The target is Replication factor A protein 3: MAEASSNPRVSAQYLDAYVGRNVILVGKVTQLRGDTAIIDSDGPVTAVLDRDAHLNNGSGAQVIGKVNPDLSIKVLTSRDLGPDVDFKLASAVVEATQNFKPLFVYEGN

The starting nanobody, numbered sequentially along its chain, is: QLQLVESGGGLVQAGGSMRLSCAASRNIEDDSMGWHRQAPGKQRELVAKIVFEYIYSADSVKGRFTISRDNTKNTVYLQMNSLKVEDTAVYYCAAFIFKDDPFYWGQGTQVTVSS

Here is the predicted structure of the unmutated complex.
């Protein structure tokens, strides 16, 4: 199925179901310290960055990476989304994806 | 290389309290530090973690367990209150350090909650 082959969009509350998998997370960077970022995505998420990451505190970010056993994300790819991200829309997309996963391939309502 | 040594486990009656300690061999201020547990026949699960000022606790322990860190002593604590029989497990201290990809684990300390 196409949904099974793509990286799922998640927020903080869904991470425990995805340990060992790559996920997509969008949120607001609330803290950067060393190579660790805290990203608010309906709750705080720890992101472990590499040296090439260009995230900015206070800005939106998209990260793609693997979920660790402590529910942090080892980031493979990150993108700064700037200051004007609609986080309520991003949250709604995640909720639709997570709550209606079996229905994503179903085209009827 | 980071060494983690847990202490404070043992036998406690249900409803009781216990504090676990995890001493680190070096400064841990910027690390993701956490407690995981593994009950017999079950997978190891995250119980709580602390990164900077952020604290996470699993739903099964929220309101009962509190993680804290004393950076001057390089020590992480898990205060466990209102203990239940289902909290019985080996508790492991863990650290994630960006440069070292793999998690560092302690040897574990047994917590047994009797009814």
């Amino acid at each position: 199925m196409a949904e099974a082959s793509s990286n799922p969009r998640v927020s903080a509350q869904y991470l425990d179901a995805y340990v060992g998998r790559n996920v997509i997370l969008v949120g607001k960077v609330t803290q950067l310290r060393g190579d660790t970022a805290i990203i608010d995505s309906d709750g705080p998420v720890t992101a472990v960055l590499d040296r090439d990451a260009h995230l900015n505190n206070g800005s939106g970010a998209q990260v793609i990476g693997k979920v660790n056993p402590d529910l942090s994300i080892k980031v493979l790819t990150s993108r700064d989304l700037g200051p004007d991200v609609d986080f309520k829309l991003a949250s709604a997309v995640v909720e639709a994806t997570q709550n209606f996963k079996p229905l994503f391939v179903y085209e009827g309502n | 290389q980071l060494q983690l040594v847990e202490s404070g486990g043992g036998l406690v009656q249900a409803g009781g309290s216990m504090r676990l300690s995890c001493a680190a061999s070096r400064n841990i201020e910027d690390d993701s530090m956490g407690w995981h547990r593994q009950a017999p026949g079950k997978q190891r699960e995250l119980v709580a973690k602390i990164v900077f000022e952020y604290i996470y606790s699993a739903d099964s322990v929220k309101g009962r367990f509190t993680i804290s860190r004393d950076n001057t002593k390089n020590t992480v604590y898990l205060q466990m209150n209102s203990l239940k029989v289902e909290d019985t497990a080996v508790y492991y201290c863990a650290a994630f350090i960006f440069k070292d990809d793999p998690f560092y684990w302690g040897q574990g300390t047994q917590v047994t909650v009797s009814s």

All structures and outcomes here are computed predictions, with no experiment behind them.

## Trial 1: Positions 30 and 49

Here is the prediction for D30→Y with K49→H: binding is sharply down. In the parent (the best design so far), D30 forms a salt bridge with target R33, while K49 hydrogen-bonds to target T46 and the backbone of target D70. The variant has no reliable pose, but losing the acid and lysine's long reach plausibly disrupts both sites.

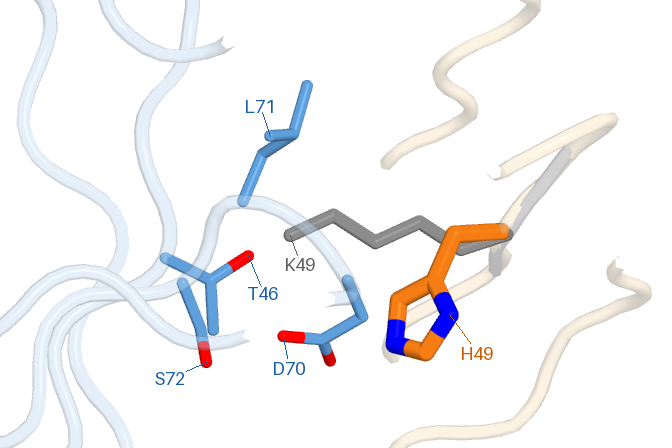
K49→H overlaid on the parent's pose near target T46, D70, L71 and S72, with the old side chain gray, the new orange and target residues blue. Here and below, any dashes link polar atoms that lie close in one sampled model; the text goes by what most predictions agree on, which may be fewer bonds.

## Trial 2: Positions 30 and 49

The sequence containing D30→Y and K49→L is predicted to bind more loosely. Its placement is also uncertain, though the setback is smaller. Leucine resembles lysine's hydrocarbon stem but lacks its hydrogen-bonding tip, a possible cost that cannot be separated from D30→Y.

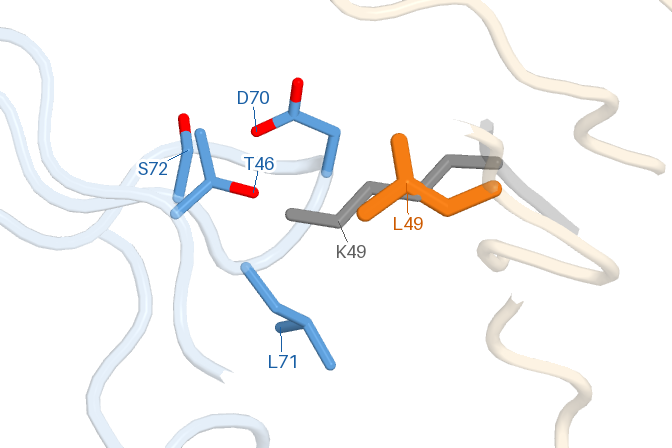
K49→L beside target T46, D70, L71 and S72.

## Trial 3: Positions 29 and 52

Binding-wise, the E29→R, F52→G variant is predicted to be badly impaired. The parent's E29 pairs with target R33, and F52 in CDR2 covers target Q31, R33, T36 and I38. No dependable pose emerges, but arginine could repel target R33, and glycine leaves nothing to cover that strand surface.

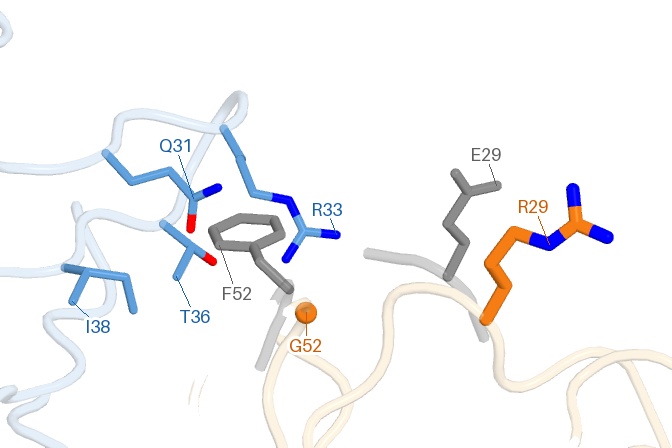
F52→G and E29→R with target Q31, R33, T36 and I38.

## Trial 4: Positions 49 and 103

In terms of predicted binding, K49→Y with F103→R is a large step backward. F103 in CDR3 rests against target N68, P69 and D70, and aromatic rings pack well on proline. Giving up that ring along with K49's hydrogen bonds may undermine the hold on this loop, although the new contacts cannot be established.

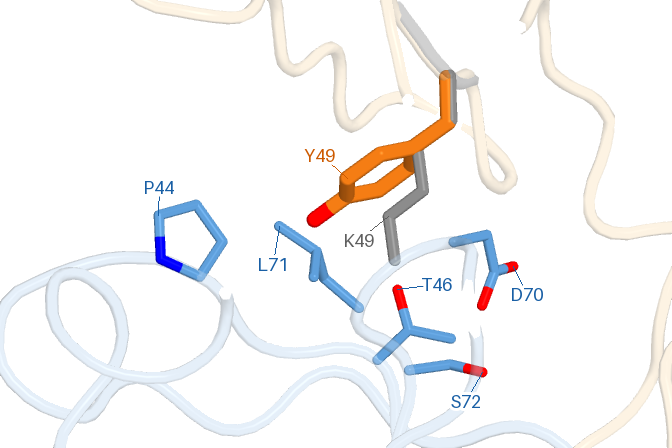
K49→Y overlaid on the parent's pose near target T46, D70 and L71.

## Trial 5: Positions 52 and 53

Let's talk about F52→D with E53→H. The pair greatly hurts modelled binding. A small acid replaces the ring lying over target T36 and I38, and histidine replaces a glutamate that hydrogen-bonds to target Q31. Without a trustworthy pose, lost packing is only a likely explanation.

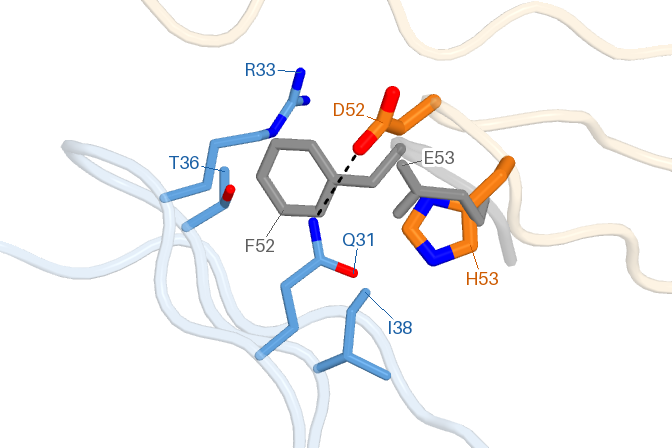
F52→D and E53→H with target Q31, R33, T36 and I38.

## Trial 6: Positions 52 and 98

The F52→W, F98→R variant's predicted grip is tighter than before. W52 covers the same target residues, Q31, R33, T36 and I38, with a broader ring. R98 only grazes target V48, where F98 packed, and binder H36 loses contact with target D70. The larger ring may outweigh those losses, though neither change is tested alone. This becomes the parent.

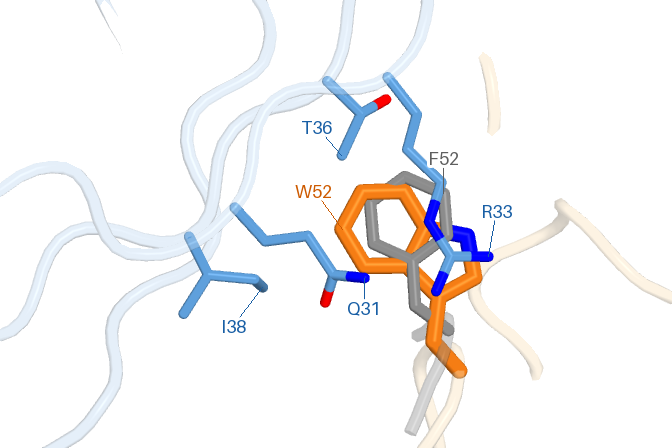
F52→W against target Q31, R33, T36 and I38.

## Trial 7: Positions 53 and 99

The call for E53→R with K99→N is that predicted binding is down. In this parent, E53 forms a salt bridge with target R33. R53 merely brushes target Q31, and the pose shifts. Position 99 has no steady contact either way, so the charge reversal is the likelier cause.

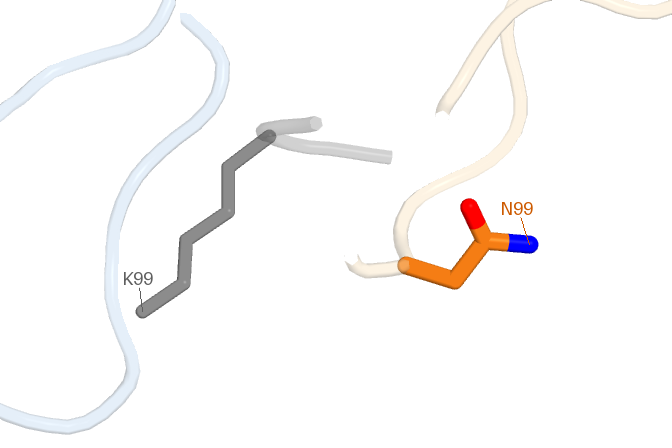
K99→N with the parent overlaid on the new pose and no target residue close enough to draw.

## Trial 8: Positions 55 and 101

The sequence containing I55→T and D101→N is expected to bind more loosely. Neither position touches the target consistently, before or after, so the contacts don't explain this result.

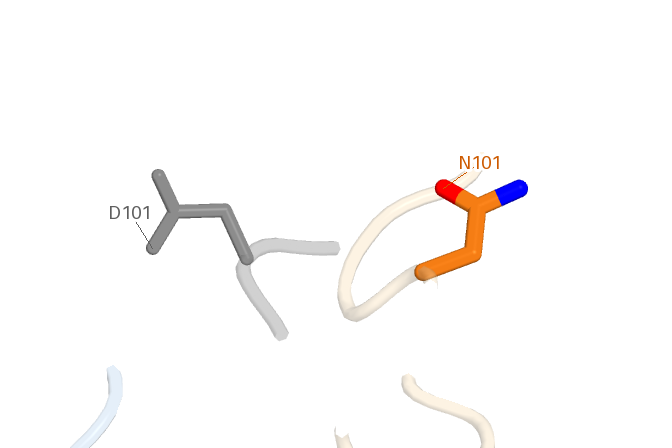
D101→N with the parent overlaid on the new pose and no target residue near enough to show.

## Trial 9: Positions 54 and 99

For computed binding, the Y54→R, K99→M variant is severely impaired. Y54 hydrogen-bonds to target T30 and lies against target I38 and P44, while K99 has no regular partner. The variant cannot be placed confidently, but a flexible, charged arginine probably suits that nonpolar pair less than a ring does.

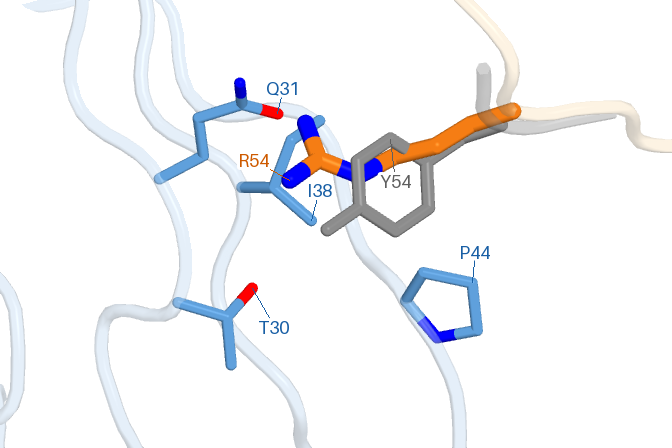
Y54→R overlaid on the parent's pose near target T30, Q31, I38 and P44.

## Trial 10: Positions 98 and 101

In terms of modelled binding, R98→F with D101→N is a step backward. F98 packs against target T36, T46 and V48, where arginine hardly reached V48. Position 101 goes from no steady contact to skimming target V48 and K74. These added contacts don't explain the loss, though trial 8 also contains D101→N.

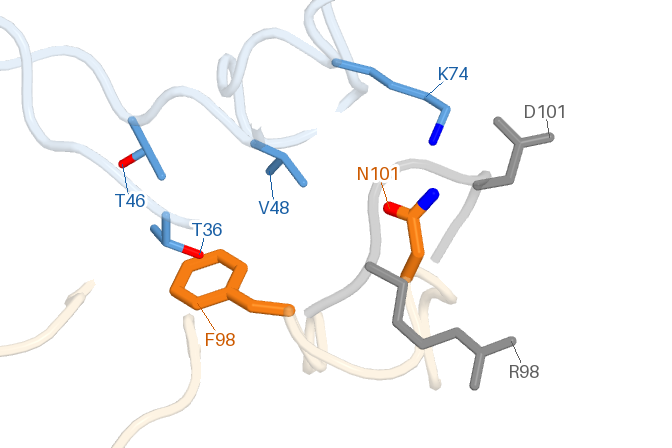
R98→F and D101→N with target T36, T46, V48 and K74.

## Trial 11: Positions 53 and 96

Consider E53→D with F96→K. Together they badly hurt predicted binding, leaving no reliable pose. Aspartate keeps the charge but may be too short to reach target R33. F96 only lightly touches target D70, yet lysine there could bury a charge or disturb CDR3.

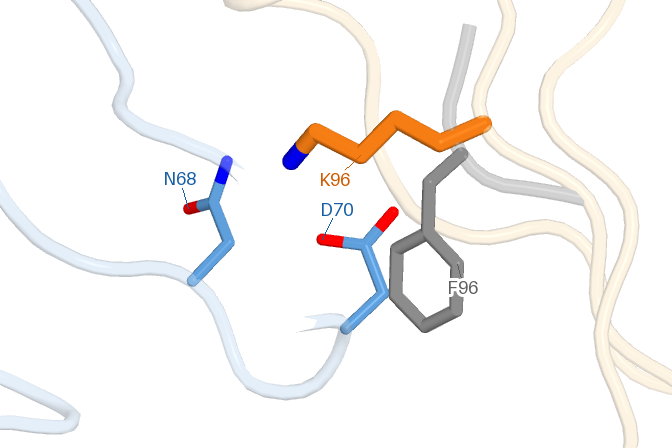
F96→K overlaid on the parent's pose near target N68 and D70.

## Trial 12: Positions 98 and 102

With R98→F and P102→E, the modelled grip is tighter than before. F98 again replaces a glancing contact with packing on target T36, T46 and V48, whose methyl groups suit a nonpolar ring. Binder K49 loses its hydrogen bond to target T46, and neither residue at 102 makes steady contact. Since R98→F also appears in trial 10, the accompanying change matters, perhaps through loop shape. Both changes carry forward.

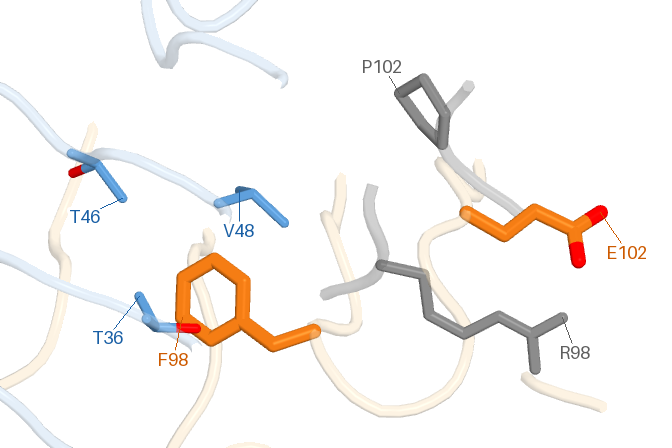
R98→F and P102→E with target T36, T46 and V48.

## Trial 13: Positions 33, 96 and 101

Here is the prediction for M33→V, F96→L and D101→N: binding is up. Position 33 has no steady contact in either form. F96 packed on target V48, whereas L96 lightly touches target V48, N68, D70 and S72. N101 trades this parent's salt bridge with target K74 for packing on V48.

D101→N appeared in two losing variants, so its effect may depend on its neighbours, or the other changes may compensate. All three enter the parent.

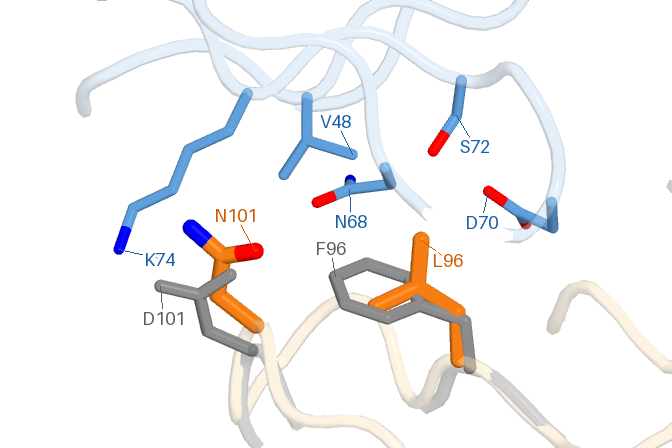
F96→L and D101→N with target V48, N68, D70, S72 and K74.

## Trial 14: Positions 51 and 98

The sequence containing V51→T and F98→Y is predicted to bind much more loosely. Position 51 still grazes target I38 and T46, position 98 still covers target T36, T46 and V48, and binder K49 even gains a salt bridge with target D70. The contacts don't explain the drop, though each change adds a hydroxyl that could be costly to bury.

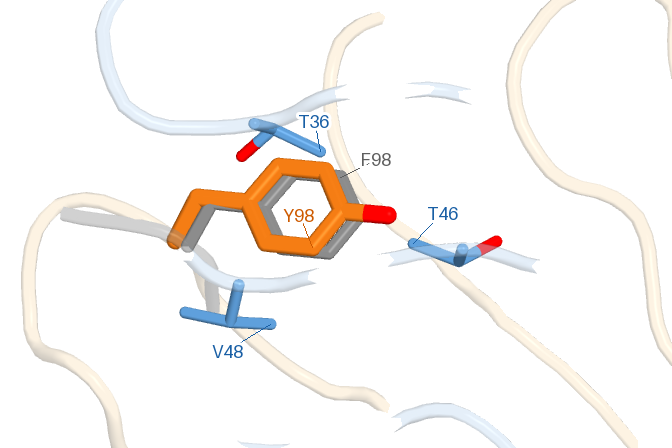
F98→Y against target T36, T46 and V48.

## Trial 15: Positions 52, 96 and 101

Binding-wise, the W52→F, L96→F, N101→D variant is predicted to be heavily impaired. F52 keeps target R33, T36 and I38 but loses Q31. F96 regains packing on target V48, and D101 leaves V48 for the salt bridge with target K74. The result fits a preference for tryptophan at 52, but these three reversions cannot be separated.

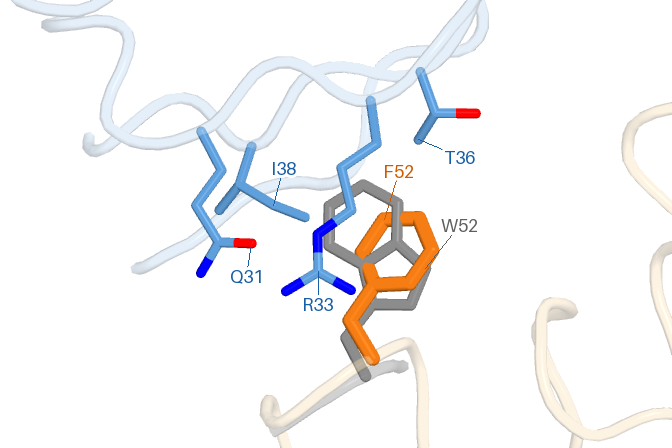
W52→F with target Q31, R33, T36 and I38.

## Trial 16: Positions 32 and 101

In terms of expected binding, S32→L with N101→W is a big step backward. Leucine cannot make S32's hydrogen bond to target D70, and tryptophan may be too bulky where N101 meets target V48. Both reasons are tentative because the pose is uncertain.

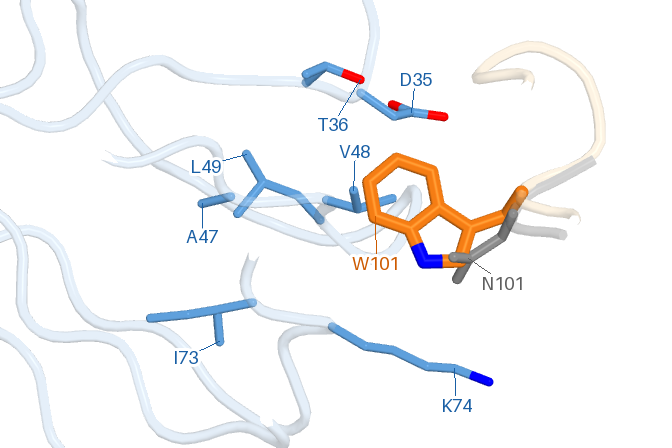
N101→W overlaid on the parent's pose near target T36, V48 and K74.

## What this target wants

The best design comes from trial 13 and carries M33→V, F52→W, F96→L, D101→N and P102→E. It has a confidently modelled interface and is predicted to bind far better than the start.

Its sequence is: QLQLVESGGGLVQAGGSMRLSCAASRNIEDDSVGWHRQAPGKQRELVAKIVWEYIYSADSVKGRFTISRDNTKNTVYLQMNSLKVEDTAVYYCAALIFKDNEFYWGQGTQVTVSS

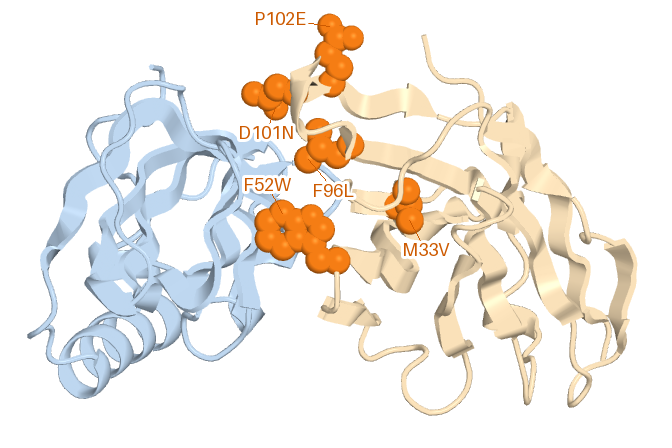
The final complex, with the target pale blue, the binder pale orange and side chains that differ from the start as orange spheres.

The predictions favor aromatic rings across the target's strands: W52 over target Q31, R33, T36 and I38, Y54 over target I38 and P44, and F98 over target T36, T46 and V48. They also favor glutamate at 53, within reach of target Q31 and R33.

Around target P69, D70 and L71, the favored design keeps hydrogen bonds from S32 and K49, and packing from H36, L46, Y56, F103 and W105. Binder V33, L96 and N101 are favored as a set, and E102 alongside F98.

The predictions disfavor small residues at 52, arginine at 53, 54 or 103, lysine at 96, replacing K49, added hydroxyls at 51 and 98, and extra bulk at 32 and 101. Every trial combines changes, so each single-position preference remains an inference.